# An antibody Fv against a Paenibacillus DUF2653 protein

The target is a DUF2653 domain-containing protein from Paenibacillus, possibly just one domain of it. Its binding site combines exposed beta strands with neighbouring helices and loops.

Target sequence: MRLSEQEIINAICMHLAERKQLQPTQIEVEMMWDEDYGFSAEVHSEGRSYIIIASTIKEAIARYMLTQHNVEVISEQIHLQLNEEIVADIIYN

Starting Fv: VH: EVKLVESGGDLVKPGGSLKLSCAASGFTISNYWMSWVRQTPDKRLEWVATIFPGSGDTYYPDSVKGRFTISRDNAKNTLYLQIDSLKSEDTAIYFCARSDEDEGMDYWGQGTSVTVSS VL: DIVMTQSPATLSVTPGDRVSLSCRASQTIGSNFHWYQQKSHESPRLLIKFVSELQSGIPSRFSGSGSGSDFTLSINSVEPEDVGVYYCQNTLFARYTFGGGTKLEIK

Structure prediction before any mutation:
Amino acid sequence: MRLSEQEIINAICMHLAERKQLQPTQIEVEMMWDEDYGFSAEVHSEGRSYIIIASTIKEAIARYMLTQHNVEVISEQIHLQLNEEIVADIIYN
Amino acid sequence: EVKLVESGGDLVKPGGSLKLSCAASGFTISNYWMSWVRQTPDKRLEWVATIFPGSGDTYYPDSVKGRFTISRDNAKNTLYLQIDSLKSEDTAIYFCARSDEDEGMDYWGQGTSVTVSS
Amino acid sequence: DIVMTQSPATLSVTPGDRVSLSCRASQTIGSNFHWYQQKSHESPRLLIKFVSELQSGIPSRFSGSGSGSDFTLSINSVEPEDVGVYYCQNTLFARYTFGGGTKLEIK
């Protein structure tokens, strides 16, 4: 199964909104890839910005898979890829 | 009340190994970013390891990568740092610290002292 | 690695003085920046997070400002209990680096 960049952004917004007791629409996310730092996302929320790294992105995806698709996945099953956009491949095995 | 207590610091020879412990109370360590930060004799602070909430992914600076291993035992609510191939530059006070990913380290232990000497 | 450079290394002041401590990052780090206080024989204590957000229980005489790569910790009116070493911290990409510290002491 593959999540699009927009689906990953939605997962991050929902995850952080729950943790910070915000609405998902209060959170803006830009996915990034860097040769030195790998996959990350810039988050704008509450008048400031910060960076979340791949481990946080994967945690958000795992929660999204559970809540939206009723599927339990672990971090090792989630593979971020840089194609035409950033995507997440879910490997069941 | 949030509390962190480090232990296991010792005098060791170069090339040796040591395992540090950090007992946590007042919170569940698997819900937070847990880190080790050392303070060298010249009072500089250096981050050396982080273990992530939930997944338990680990992060290290290049200076210690391959020699340091952070881990946790969720049943004991205890964080560990395994230090292998000890070098004289590893001499420091080692603190465990709690953080959230996008915030500073809001709770620190009292530290445990490691001395590497021939 | 992002190098955090603090100045001055030592600051000697009189109680009641207004003081400023400087920290510069080797690249832009945005708001991924925090301040710590360490008193003699104690662990570091988080003072200010995200440049300017004062931690609960920290006196209002402390404030933080700056952006990008240049940051300042200000103490409006120094008190004797403020003696210690102040460290800045970068947290960008969870690759934490600390400044070398500024020692604040009373004349």

All structures and effects here are a model's predictions, untested by experiment. H: and L: mark the antibody's heavy and light chains, and unprefixed residues are the target's. Numbering is sequential along each chain. Each mutant is made from, and compared with, the running best, initially the starting Fv.

## The central strand and its flanks

The first mutant pairs H:Asp57Trp with L:Phe50Leu. The aspartate hydrogen-bonds to Ser55, and the phenylalanine lies against Arg48 and Tyr50. The pair is predicted to destabilize the complex. No reliable pose emerges, perhaps because a polar contact and an aromatic face go together.

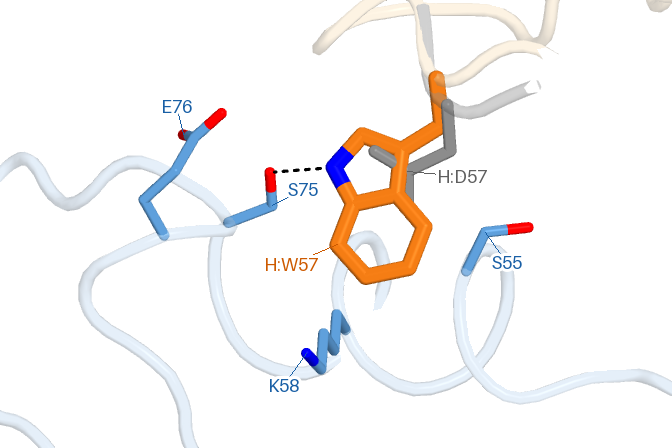
H:Asp57Trp near Ser55 and Ser75, with the old side chain gray, the new one orange and target residues blue. Here and below, any dashes link polar atoms that lie close in one sampled model; a bond that most other predictions lack is treated as absent in the text.

Next come H:Pro53Arg, H:Asp100Gly, L:Asn32Thr and L:Phe93Met. The original residues respectively graze Glu59, form a salt bridge with Arg19, touch Tyr50, and cover Tyr37, Ser40 and Ile51. This set is expected to hurt. The binding geometry becomes uncertain, so no single cause can be identified.

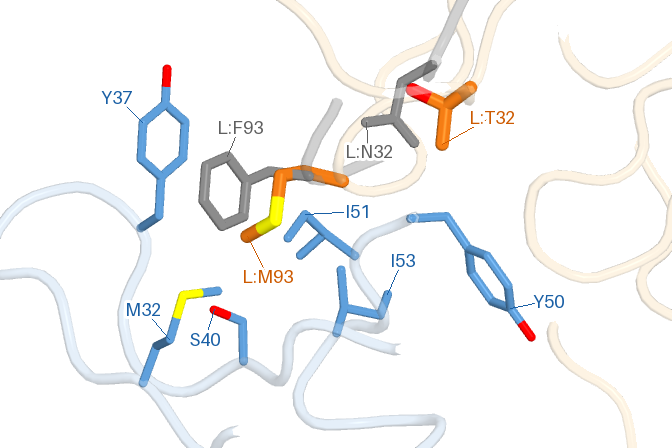
L:Phe93Met and L:Asn32Thr near Tyr37, Tyr50 and Ile51.

H:Asp102Leu replaces an acid that pairs with Lys20 and touches Tyr50, while L:Phe93Leu replaces the ring over Tyr37 and Ile51. Together they are predicted to destabilize the complex. The model finds no dependable pose; leucine may cover that patch less well than a ring.

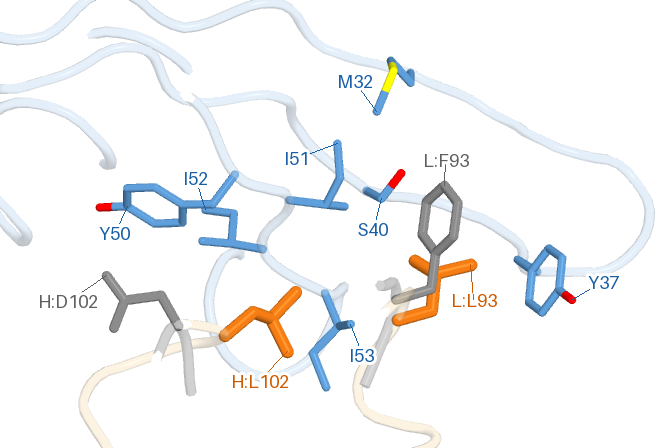
L:Phe93Leu and H:Asp102Leu near Tyr37, Tyr50 and Ile51.

H:Phe52Tyr alters a ring resting on Ile53 and Ser55, and H:Asp102Arg reverses the charge facing Lys20. The combination is expected to hurt. Its pose is unresolved, though repulsion from Lys20 is a plausible contributor.

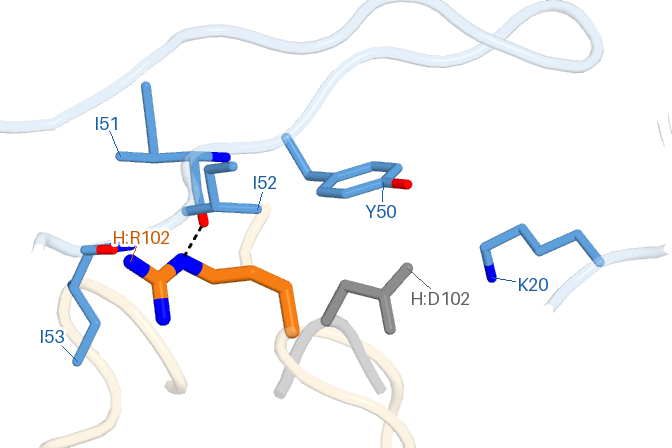
H:Asp102Arg near Lys20 and Tyr50.

H:Asp102Pro and L:Asn32Gln change two residues touching Tyr50, the former also paired with Lys20. They are predicted to stabilize the complex and become the running best. Both still contact Tyr50, and the longer glutamine reaches the Ile51 backbone with a hydrogen bond, which may outweigh the lost salt bridge. Elsewhere, H:Asp57 gains a bond to Ser75 and H:Trp33 leaves Ile53.

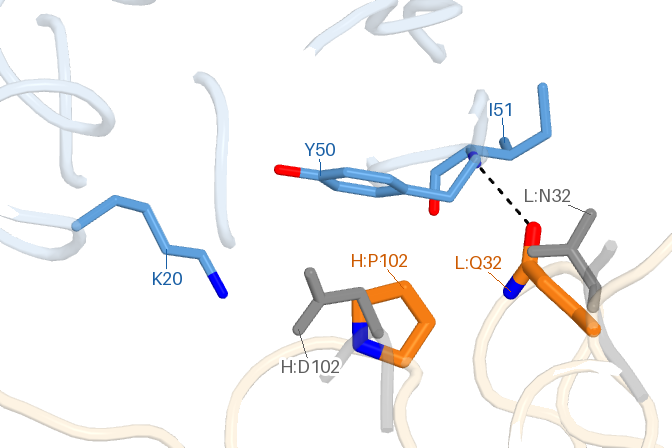
L:Asn32Gln and H:Asp102Pro near Lys20, Tyr50 and Ile51.

## Around Ser55, Glu59 and Arg48

One mutant combines H:Pro53Arg, H:Asp57Trp, H:Asp100Glu and L:Phe50Gly. The proline skims Arg19 and Glu59, H:Asp57 bonds to Ser55 and Ser75, H:Asp100 pairs with Arg19, and the ring covers Arg48 and Tyr50. The complex is predicted to be strongly destabilized. No clear pose remains, and stripping away the ring and the serine bonds could explain why.

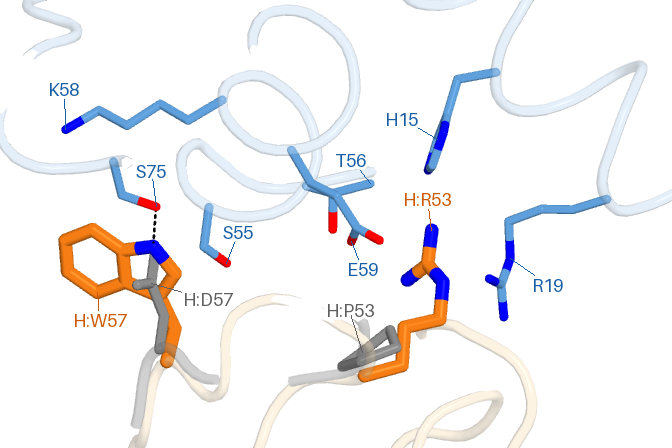
H:Asp57Trp and H:Pro53Arg near Arg19, Ser55, Glu59 and Ser75.

Another carries H:Gly54Lys, H:Asp57Leu, L:Phe50Arg and L:Phe93Tyr. The glycine brushes Glu59, the aspartate holds both serines, L:Phe50 meets Arg48 and Tyr50, and L:Phe93 spans Tyr37, Ser40, Ile51 and Ile53. These mutations are expected to hurt badly. The pose is again uncertain; leucine's side chain cannot hydrogen-bond, and arginine may repel Arg48.

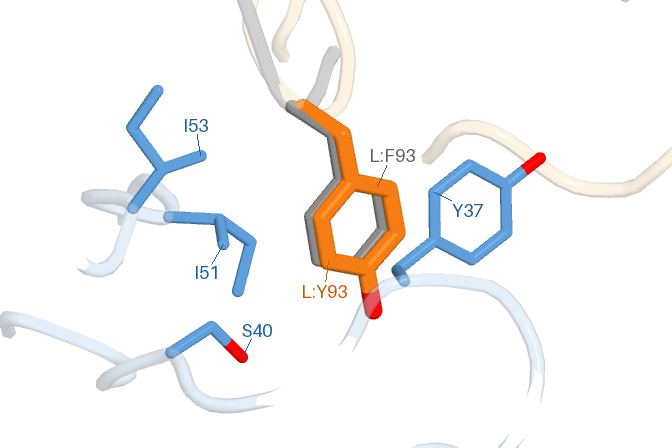
L:Phe93Tyr near Tyr37, Ser40, Ile51 and Ile53.

L:Glu53Trp alone replaces a salt-bridge partner of Arg48. Predicted stability is essentially unchanged, and the glutamate stays. Tryptophan lies against Glu46 and Arg48, so packing apparently compensates for the charge pair.

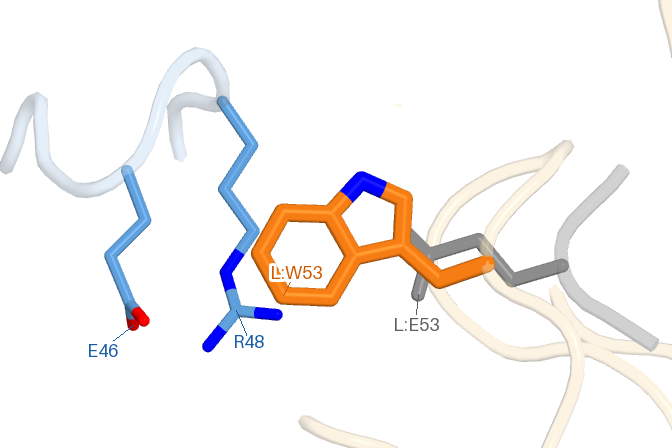
L:Glu53Trp near Glu46 and Arg48.

H:Pro53Gln changes the proline skimming Arg19 and Glu59, and L:Arg95Tyr a residue currently without a steady contact. They are expected neither to help nor to hurt, and are not kept. Glutamine only grazes His15, Arg19 and Glu59, and tyrosine finds no lasting partner, suggesting that both positions are peripheral. H:Asp57 loses its Ser75 bond.

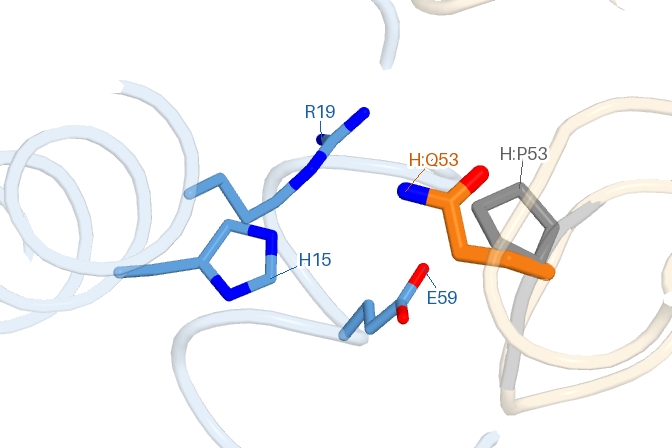
H:Pro53Gln near His15, Arg19 and Glu59.

## The CDR3 loops

H:Ser99Gly removes a CDR-H3 side chain with no regular target contact. It is predicted to stabilize the complex and joins the running best. Glycine makes no steady contact either, so any explanation is indirect: it may let the loop settle more comfortably.

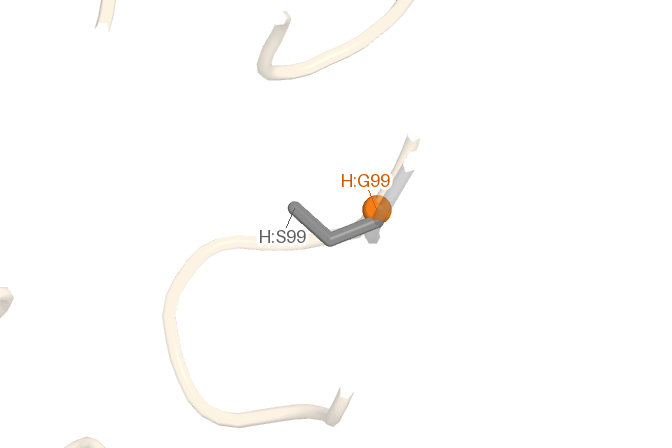
H:Ser99Gly, with no target residue close enough to draw.

H:Asp100Glu lengthens an acid now bridging Arg19 and Lys20, and L:Phe93Tyr adds a hydroxyl to the ring on Tyr37, Ser40, Ile51 and Ile53. The pair is expected to help and is carried forward. Glutamate pairs only with Arg19 and tyrosine keeps the same neighbours, so the contacts do not explain the gain. Each appeared earlier in a strongly destabilized mutant, showing how companion mutations can obscure an acceptable change.

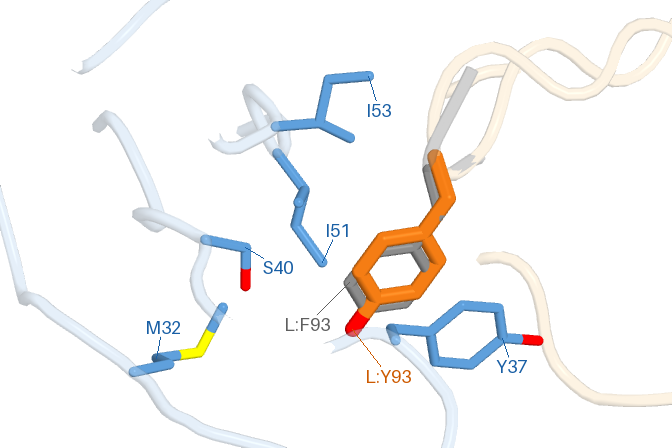
L:Phe93Tyr near Tyr37, Ser40, Ile51 and Ile53.

## Along the strand from Arg48 to Ile53

H:Phe52Asp replaces the ring on Ile53 and Ser55, alongside L:Gln27Trp at a residue just brushing Tyr37. A large destabilization of the complex is predicted. Aspartate bonds to Ser55 but abandons Ile53, while the tryptophan makes no steady contact. H:Trp33 shifts from Arg19 to Ile53, and H:Ser55 and H:Asp57 lose contacts. Putting a charge where a ring covered a hydrophobic residue is the likely cost.

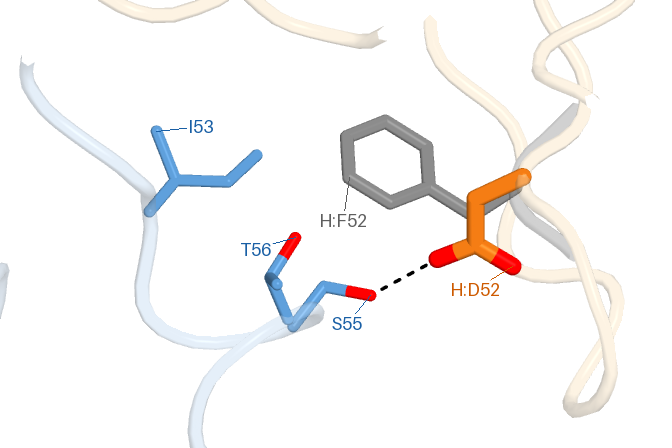
H:Phe52Asp near Ile53, Ser55 and Thr56.

H:Trp33Leu comes with L:Gly30Leu, L:Ser31Asp and L:Ser52Asn. The tryptophan rests on Arg19 and L:Ser31 bonds to the Ser49 backbone; the other two lack steady contacts. Predicted to stabilize the complex, this mutant becomes the running best. L:Leu30 packs against Glu42, Ser49, Tyr50 and Ile51. L:Asp31 keeps the Ser49 bond, adds a backbone-to-backbone one and touches Arg48, to which L:Asn52 hydrogen-bonds. H:Leu33 loses steady contact, while H:Glu101 gains a backbone bond to Arg19. The wider grip on the strand probably helps, though no mutation is isolated.

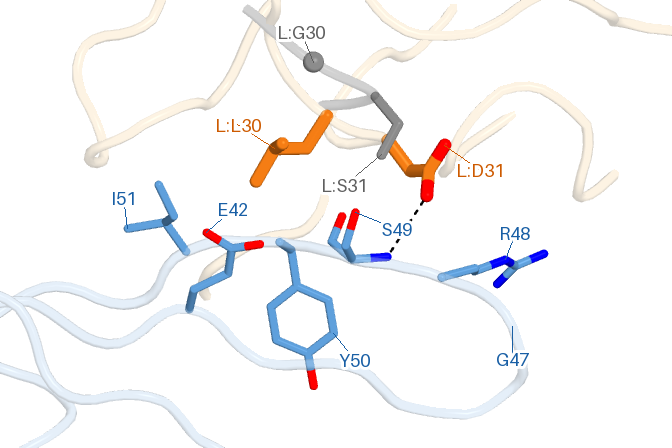
L:Ser31Asp and L:Gly30Leu near Glu42, Arg48, Ser49, Tyr50 and Ile51.

H:Phe52Gln and H:Tyr59Leu replace two rings that each contact Ile53 and Ser55. This is expected to hurt, and the rings stay. Glutamine bonds to Ser55, leucine scarcely reaches Ile53, and H:Asp57 and H:Glu101 lose their bonds to Ser55 and Arg19. As with aspartate at H:52, a serine bond seems a poor trade for covering Ile53.

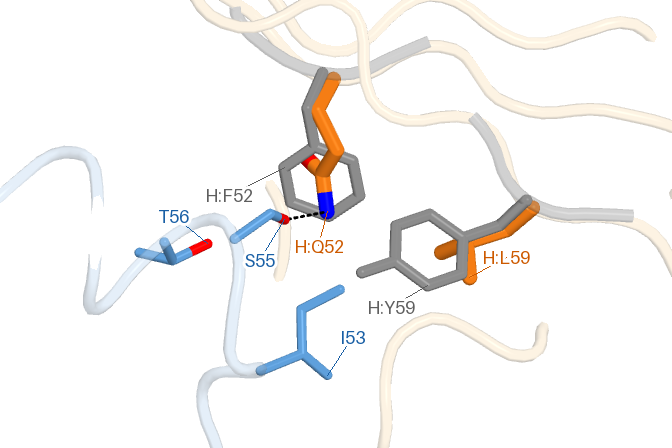
H:Phe52Gln and H:Tyr59Leu near Ile53 and Ser55.

L:Leu92Asn and L:Tyr93Ser change the leucine on Ile51 and the ring on Tyr37, Ile51 and Ile53. They are predicted to destabilize the complex and are dropped. Asparagine only skims Ile51 and serine Ile53, probably leaving this hydrophobic patch exposed.

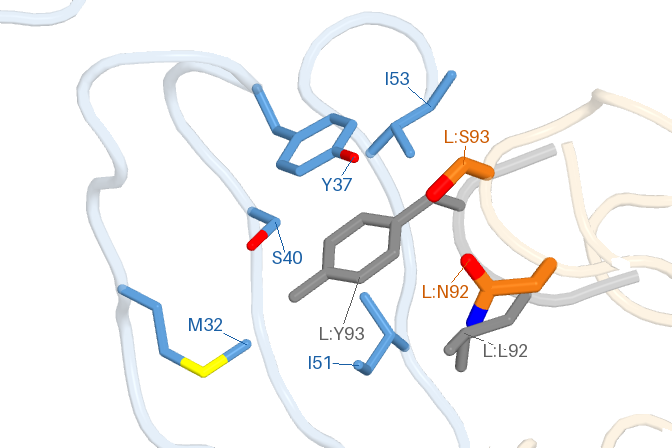
L:Tyr93Ser and L:Leu92Asn near Tyr37, Ile51 and Ile53.

L:Phe50Tyr adds a hydroxyl to the ring against Arg48 and Tyr50. No appreciable effect is expected, and phenylalanine remains. Tyrosine makes the same contacts, suggesting that the ring is what counts.

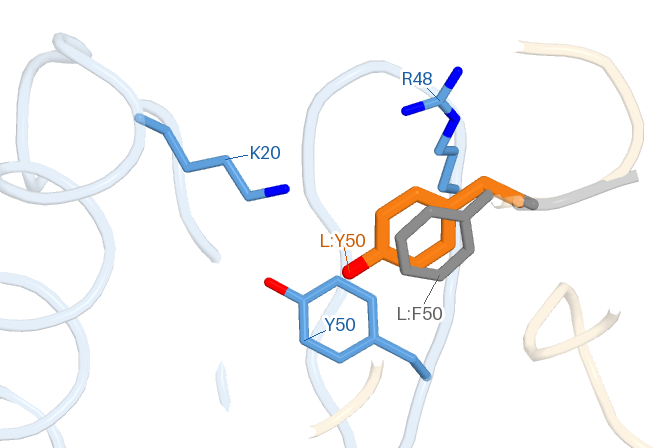
L:Phe50Tyr near Lys20, Arg48 and Tyr50.

H:Gly54Lys, at a position now without steady contact, accompanies H:Pro102Ser, at the proline on Tyr50. Predicted stability holds about level, so neither is adopted. Lysine reaches Glu59, and serine keeps Tyr50 while bonding to the Ile51 backbone. Loss of the H:Glu101 backbone bond to Arg19 may offset these gains.

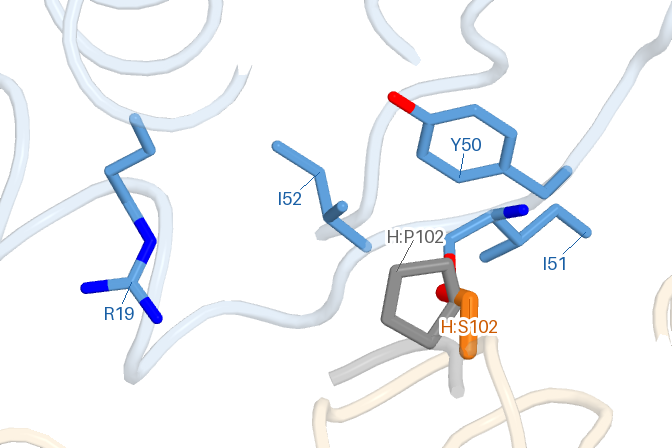
H:Pro102Ser near Tyr50, Ile51 and Ile52.

## What the target asks of a binder

The best design overall carries H:Trp33Leu, H:Ser99Gly, H:Asp100Glu, H:Asp102Pro, L:Gly30Leu, L:Ser31Asp, L:Asn32Gln, L:Ser52Asn and L:Phe93Tyr. Its complex is confidently modelled and predicted to be far more stable than the starting one.

Final Fv: VH: EVKLVESGGDLVKPGGSLKLSCAASGFTISNYLMSWVRQTPDKRLEWVATIFPGSGDTYYPDSVKGRFTISRDNAKNTLYLQIDSLKSEDTAIYFCARGEEPEGMDYWGQGTSVTVSS VL: DIVMTQSPATLSVTPGDRVSLSCRASQTILDQFHWYQQKSHESPRLLIKFVNELQSGIPSRFSGSGSGSDFTLSINSVEPEDVGVYYCQNTLYARYTFGGGTKLEIK

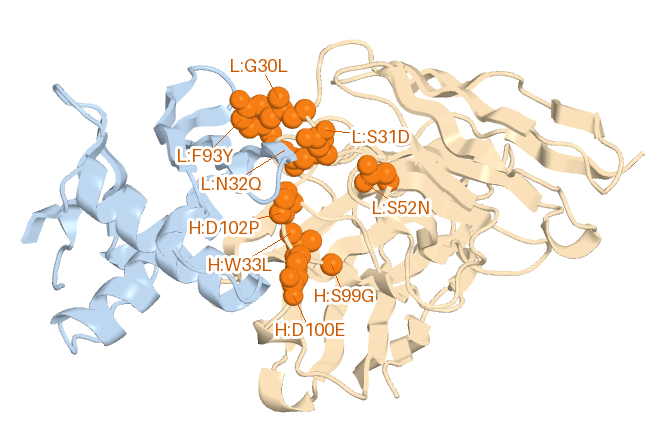
The final complex, with the target pale blue, the binder pale orange and side chains that differ from the start as orange spheres.

The predictions favor covering the strand from Arg48 to Ile53, although most evidence comes from combined mutations. Aromatic rings suit H:52 and H:59 over Ile53, L:50 against Arg48 and Tyr50, and L:93 over Tyr37 and both Ile51 and Ile53. Leucines at L:30 and L:92 add cover on Ile51, while L:Asp31 and L:Gln32 hydrogen-bond to the strand's backbone.

Around this core, the favored design places acids at H:100 and H:103 opposite Arg19 and Lys20, H:Glu101 against Thr56 and the Ile53 backbone, and H:Asp57 on Ser55. Glycine is preferred to serine at H:99, and proline or serine appears to suit H:102. The salt bridge from L:53 seems replaceable by packing.

The predictions argue against trading the core rings for small, polar or aliphatic side chains, putting hydrophobic residues at H:57, and pointing positive charges at Lys20 or Arg48.